Biochemist: This site on an MmcQ/YjbR family DNA-binding protein from Salinibacterium mixes hydrophobic side chains with acidic and basic ones. How does a 70-residue minibinder cover the greasy parts without stranding the charges?

The target is MLAPALETVLDDLPGAQPSYPFGPGTRVYKVGGRIFALCSDRGTSISLKCDPIESEGLRRAFPGITPGYHLNKQHWITVALDGNVPEDLVLELTASSYRLVFNALTRAQRAWVLANPHD

The starting binder is MSEVAKDVIEWLRKLYRRTKNPDFKRMLKEFIRQLEKIDPDSEDDRKKLRKFLVKMFIQIRRFLRRLRRQ

Here is the predicted structure of the unmutated complex.
Amino acid sequence: MLAPALETVLDDLPGAQPSYPFGPGTRVYKVGGRIFALCSDRGTSISLKCDPIESEGLRRAFPGITPGYHLNKQHWITVALDGNVPEDLVLELTASSYRLVFNALTRAQRAWVLANPHD
Amino acid sequence: MSEVAKDVIEWLRKLYRRTKNPDFKRMLKEFIRQLEKIDPDSEDDRKKLRKFLVKMFIQIRRFLRRLRRQ
């Protein structure tokens, strides 16, 4: 259900692990035990961590970007995957979410992820 | 100008007032100037607006990342 380019980015991020902790409707990606992406199972949206300053601008610029539905609204956005938000931006926001979460890990956690990029 | 462009300009002006970095101020001012040229009645300009906004957010994100490293 996810576009191939988006799924490839998610699967190739070092230490990224998909799971379904809330059941089959939502695929959750974690790095170092922390969530960086939640995808609707039908591939209709993705929720991503985002700098609060940038989030405000993105939501003003793109109607398909809204505050994170199940998450801290200051730090998360939900991006509609209906084609109205350009794919190159979706991919960049996904990579950015991963970096934000990865950089918030402890030094030991980051070292472990880098040493075990495939789990 | 379009409602989207007006909303984004307002946000860029907010950033401009808050940052002390002269390079970021210069970048933000140029983004505002370019958005002010968008004709909301032009279909070509509406397409250009989407492409411009994508590039703008990529550049802003890269700049914010550099500031956090410092």
């Amino acid at each position: 259900m996810l576009a191939p380019a988006l799924e490839t980015v998610l699967d190739d991020l070092p230490g990224a692990q998909p799971s379904y902790p809330f059941g089959p409707g939502t695929r959750v990606y974690k790095v170092g035990g922390r969530i960086f992406a939640l995808c609707s199972d039908r591939g209709t949206s993705i929720s991503l961590k985002c700098d609060p300053i940038e989030s405000e601008g993105l939501r003003r610029a793109f109607p398909g970007i809204t505050p994170g539905y199940h998450l801290n609204k200051q730090h998360w956005i939900t991006v509609a995957l209906d084609g109205n938000v350009p794919e190159d931006l979706v991919l960049e926001l996904t990579a950015s979410s991963y970096r934000l979460v990865f950089n918030a890990l402890t030094r030991a956690q980051r070292a472990w992820v880098l040493a075990n990029p495939h789990d | 100008m379009s409602e989207v462009a007006k909303d984004v300009i307002e946000w860029l002006r907010k950033l401009y007032r808050r940052t002390k970095n002269p390079d970021f101020k210069r970048m933000l001012k140029e983004f505002i100037r370019q958005l002010e040229k968008i004709d909301p009645d032009s279909e070509d300009d509406r397409k250009k607006l989407r492409k411009f906004l994508v590039k703008m957010f990529i550049q802003i994100r890269r700049f914010l990342r550099r500031l956090r490293r410092q």

Structural biologist: We can approach that one mutant at a time, comparing each with the best design so far. Every structure and outcome here is computed, and none comes from an experiment.

Biochemist: Does F57Y+R68M give the starting binder better affinity?

Structural biologist: No, far poorer predicted affinity. F57, on the binder's third helix, lies against target G57, L58, A61 and F62. Tyrosine keeps L58 but shifts toward target L89 and L93 and hydrogen-bonds to E54. On the same helix, R68M gives up a salt bridge to target D51. The hydroxyl may pull the ring out of place, but either mutation could be responsible.

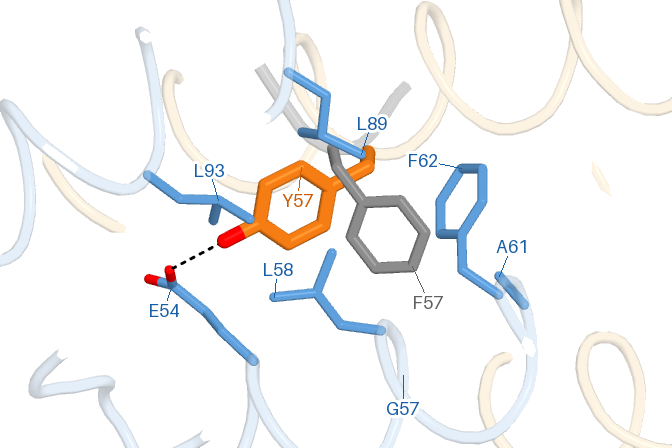
F57Y, with the old side chain gray, the new one orange and target residues, including E54, L58, F62 and L89, blue. In every panel, a dashed line is a polar contact in that particular model; only those that persist from model to model count as bonds in the text.

Biochemist: What does V54W do to affinity?

Structural biologist: It is predicted to reduce it sharply. Binder V54, in helix 3, touches target P86 and L89. Tryptophan keeps both and reaches target D88, but binder W11 and R61 lose packing against target I53 and E54, respectively. The bulky ring probably disturbs the fit farther along the interface.

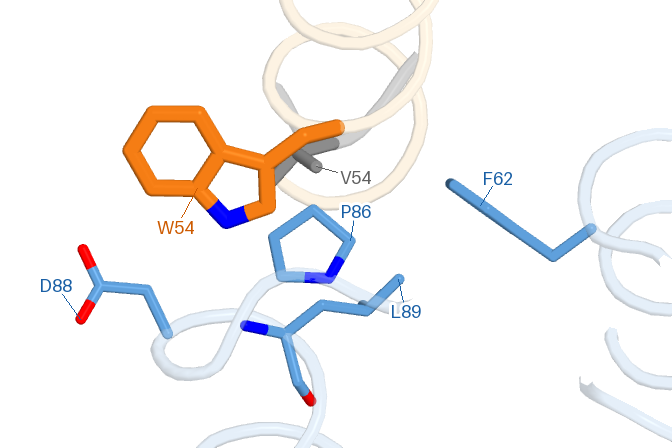
V54W beside target F62, P86, D88 and L89.

Biochemist: Does L64R+R65Y strengthen the binder's hold?

Structural biologist: Yes, modelled binding strengthens, and this becomes the best design so far. Late in helix 3, L64 has no stable partner, whereas arginine forms salt bridges with target D51 and E54 and rests against I53. R65Y removes a positive charge near target R99, though the tyrosine makes no lasting contact. Both make electrostatic sense, and this mutant cannot divide the credit.

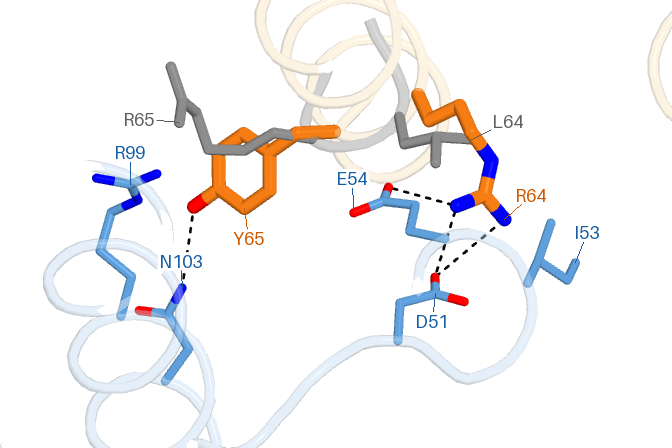
L64R+R65Y with target D51, I53, E54, R99 and N103.

Biochemist: If F57S+I58L were built on that design, would it bind better?

Structural biologist: Probably not; it is expected to fall short. Serine only grazes target L58 and F62, leaving much of the ring's patch uncovered. The neighbouring leucine touches target E92 as isoleucine does, while binder R61 loses its salt bridge to E92. I suspect the missing ring, although the mutations are not separated here.

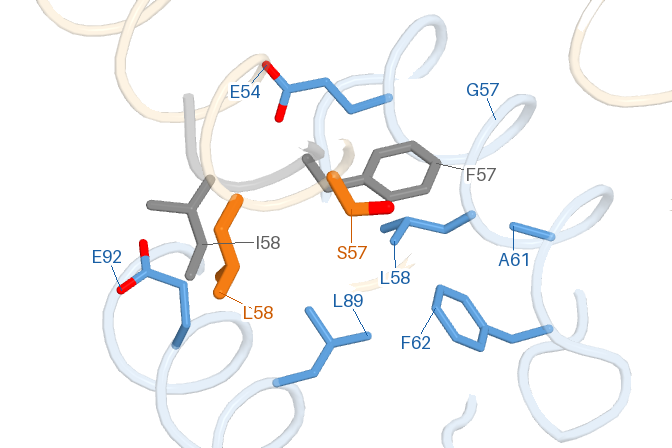
F57S+I58L facing target G57, L58, A61, F62 and E92.

Biochemist: Is L15W+Y65Q a stronger or weaker binder than the best design so far?

Structural biologist: Neither; it is predicted to be about on par, and is not kept. In helix 1, tryptophan turns a glancing contact with target I53 into real packing, while glutamine at 65 just brushes target R99. However, binder R64 leaves I53, and binder R68 loses its bridge to target D51. The gains and losses may cancel.

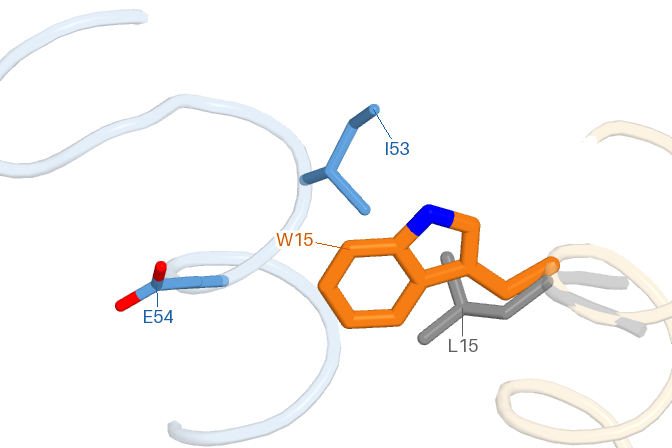
L15W near target I53 and E54.

Biochemist: Does I58R give better affinity?

Structural biologist: Yes, better computed affinity, so it is carried forward with L64R+R65Y. Binder I58 sets a hydrocarbon against target E92. Arginine preserves that packing and adds a salt bridge, which plausibly explains the gain. Elsewhere, binder Y65 settles against target R99, while binder R61 leaves target S96 and binder R64 loses its bridge to target E54.

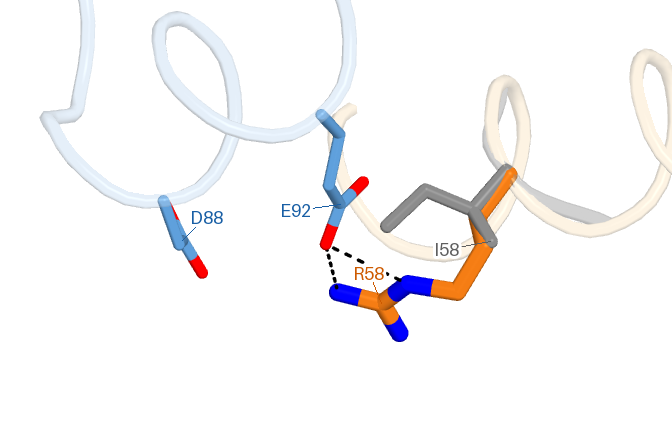
I58R with target D88 and E92.

Biochemist: What does Y65E do to affinity?

Structural biologist: It leaves predicted affinity about where it is, so tyrosine stays. Glutamate replaces the ring's packing against target R99 with a salt bridge. Pairing charges also means taking some water away from them, so the exchange may bring little net benefit.

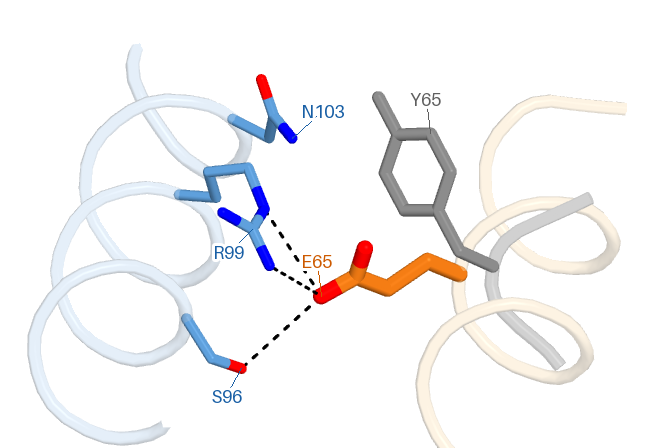
Y65E alongside target S96, R99 and N103.

Biochemist: Does F57M tighten the hold on the target?

Structural biologist: No, modelled binding gets weaker. Methionine touches target E54, G57 and L58, but gives up the ring's contacts with A61 and F62. Binder W11 also loses its hydrogen bond to the backbone of target I53. Hydrophobicity alone seems insufficient, and the ring's broad, flat shape probably matters.

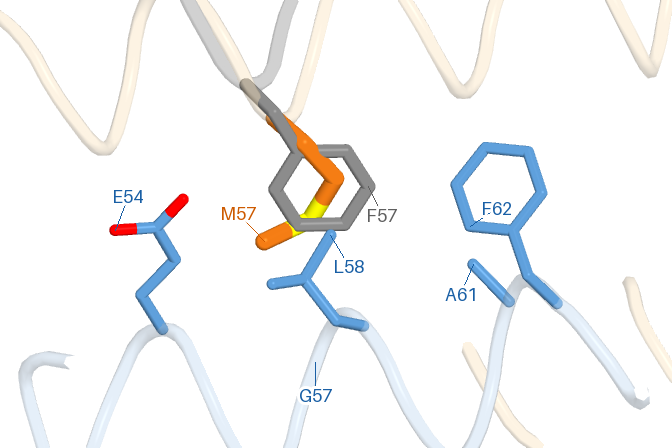
F57M among target E54, G57, L58, A61 and F62.

Biochemist: Would an F57Q mutant beat the best design so far?

Structural biologist: Probably not; the prediction puts it behind. Glutamine hydrogen-bonds to the backbone of target E54 and retains G57 and L58, but it too loses A61 and F62. Binder helix 1 rearranges its contacts: W11 and R18 gain polar links to target E56, while D7 and E10 lose theirs to target R60, and W11 loses its bond to target I53. The new polar contacts apparently cannot repay those losses.

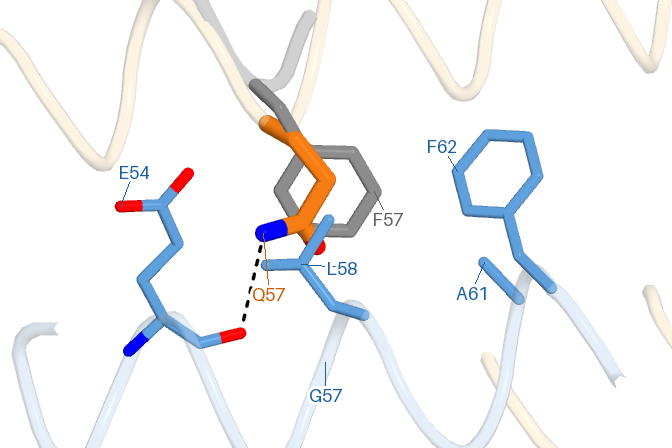
F57Q with target E54, G57, L58, A61 and F62.

Biochemist: Is W11M+F57A stronger or weaker?

Structural biologist: Much weaker, by prediction. Binder W11 normally spans target I53, E56, G57 and R60, next to the patch under binder F57. This mutant removes both aromatic side chains, including the indole NH that bonds to the target backbone. It cannot be placed reliably on the target, so its contacts are unknown, as is each mutation's share of the loss.

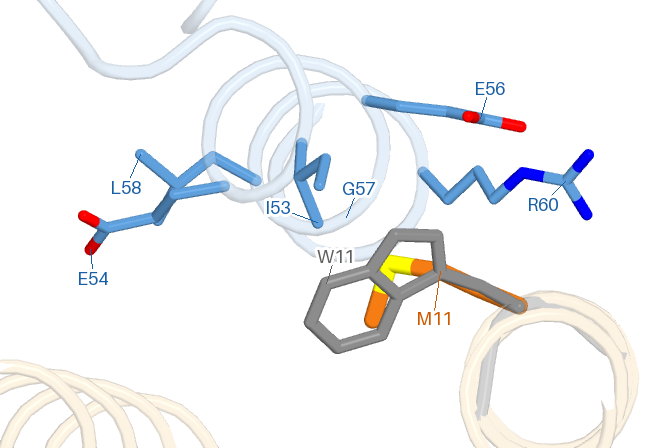
W11M, with the mutant laid onto the earlier design's pose, near target I53, E56, G57 and R60.

Biochemist: Does K51E improve affinity?

Structural biologist: No, computed affinity is about equal, and lysine stays. Neither side chain at this helix 3 position engages the target consistently, which is probably why reversing the charge matters so little.

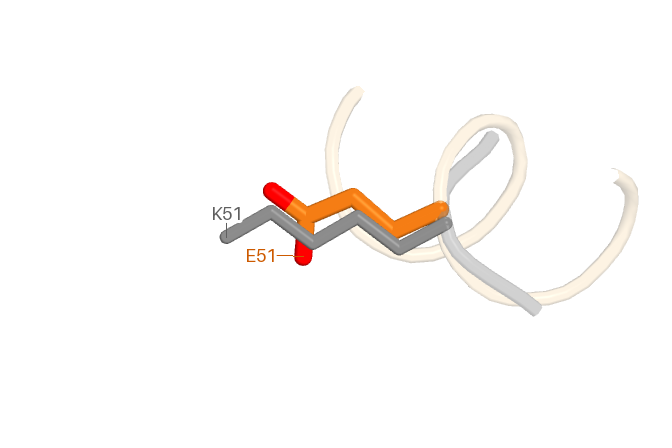
K51E, with no target residue close enough to be drawn.

Biochemist: How does V4I+Y65E affect affinity?

Structural biologist: The prediction is essentially unchanged, so neither is adopted. Early in helix 1, isoleucine meets target A61 just as valine does, and its extra carbon finds no new partner. Binder E65 again pairs with target R99 without an evident advantage over tyrosine.

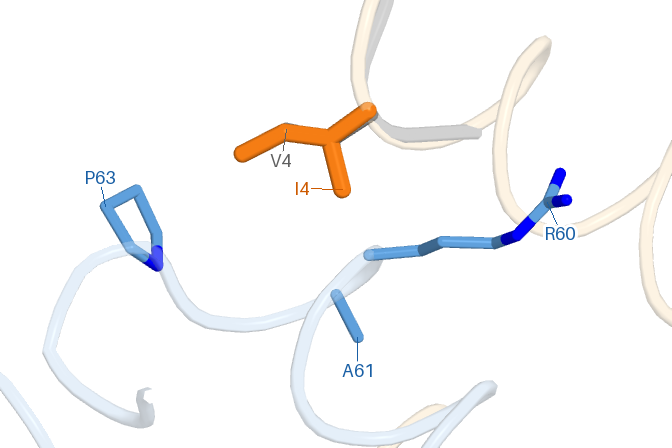
V4I beside target R60, A61 and P63.

Biochemist: Does K14R+V54A strengthen binding?

Structural biologist: No, modelled binding stays roughly level, and the pair is left out. In helix 1, arginine reproduces lysine's salt bridge to target E56 and its proximity to the like charge of target R60. Alanine at 54 still reaches target P86 and L89. Given V54W, that position seems to tolerate shrinking better than a large increase in bulk.

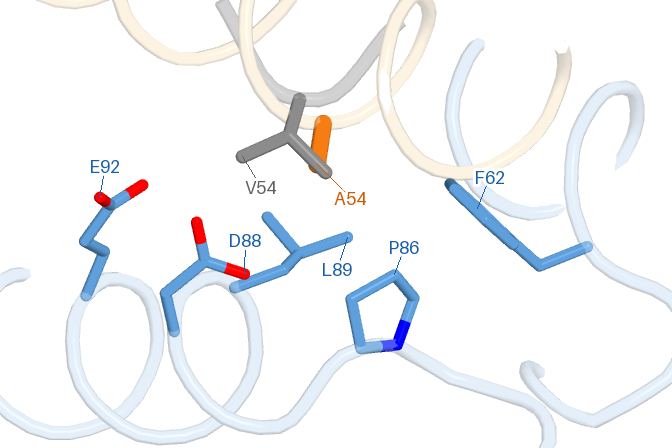
V54A with target F62, P86, D88, L89 and E92.

Biochemist: Suppose R61M were made. Would it outdo the best design so far?

Structural biologist: Probably not; they are expected to be even, so arginine remains. Binder R61, in helix 3, bridges target E54 and E92. Methionine cannot, but it lies against both and against target L93. Meanwhile, binder R62 pairs with E92 and binder R64 with E54. The added packing and the neighbouring arginines may together compensate.

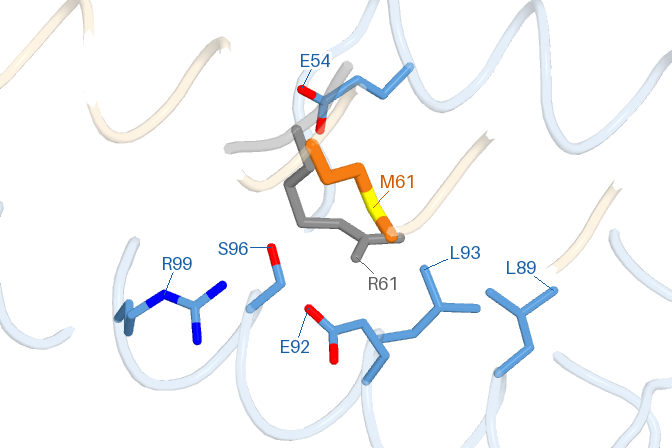
R61M among target E54, E92, L93 and S96.

Biochemist: And is R61K stronger or weaker?

Structural biologist: Weaker in the prediction, despite keeping the charge. Lysine retains the bridge to target E54 and hydrogen-bonds to target S96, but loses E92. Binder R64 again picks up E54, yet no new bridge forms to E92. Perhaps lysine offers neither arginine's span between the acids nor methionine's hydrophobic contact.

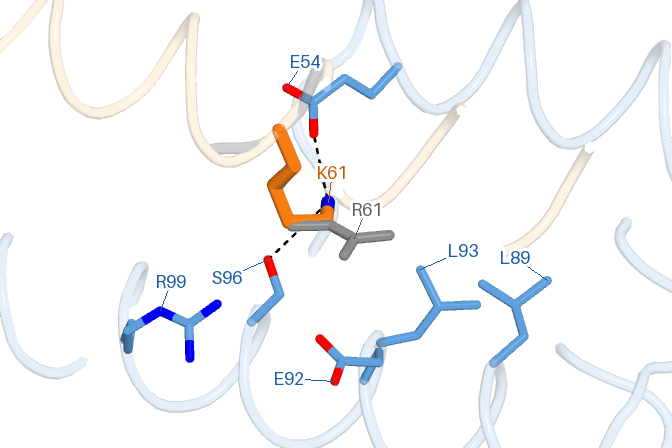
R61K among target E54, E92, L93 and S96.

Biochemist: Does F57V give better affinity?

Structural biologist: No, poorer predicted affinity. Valine contacts target L58, F62 and L89 but leaves G57 and A61. Binder W11 loses its hydrogen bond to target I53, and binder K14 its bridge to target E56. A short, branched side chain probably cannot fill the ring's space, and the effect seems to spread to helix 1.

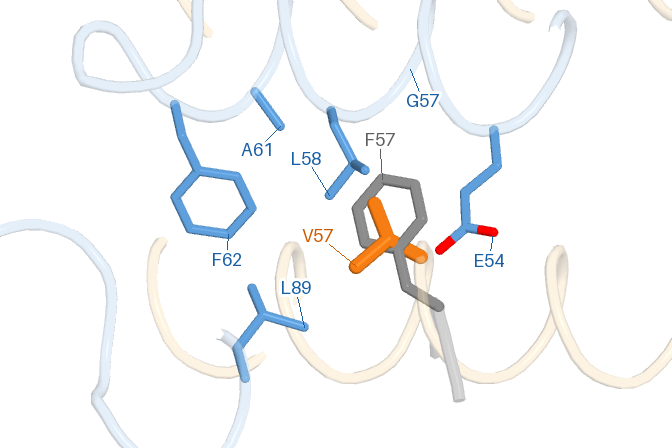
F57V against target G57, L58, A61, F62 and L89.

Biochemist: Which design comes out best overall?

Structural biologist: The one carrying I58R+L64R+R65Y. It is predicted to bind far better than the start, and its interface is modelled with confidence.

Its sequence is MSEVAKDVIEWLRKLYRRTKNPDFKRMLKEFIRQLEKIDPDSEDDRKKLRKFLVKMFRQIRRFRYRLRRQ

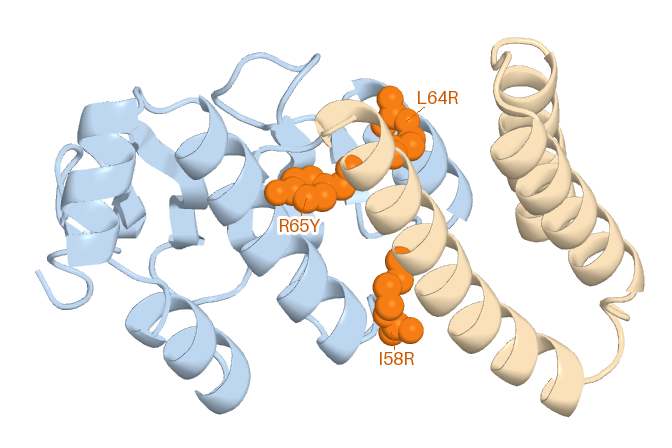
The whole final complex, with the target pale blue, the binder pale orange and the side chains of I58R+L64R+R65Y as orange spheres.

Biochemist: So what does this target want from a binder?

Structural biologist: The predictions favor an aromatic centre bordered by matching charges. Binder F57 covers target G57, L58, A61 and F62, and every mutant replacing it fares worse. Beside it, binder W11 supplies packing and a hydrogen bond to the target backbone, though its contribution is never isolated. Binder V4, V8, L53 and V54 extend the hydrophobic surface, while binder E10 and K14 pair with target R60 and E56.

Along helix 3, the predictions favor arginine at 58, facing target E92, and arginine at 64, facing target D51, together with a non-basic residue at 65 near target R99. Binder position 61 accepts arginine or methionine. They argue against lysine there, against tryptophan's bulk at binder position 54, and against giving up the phenyl ring at 57 for something smaller, more flexible or polar.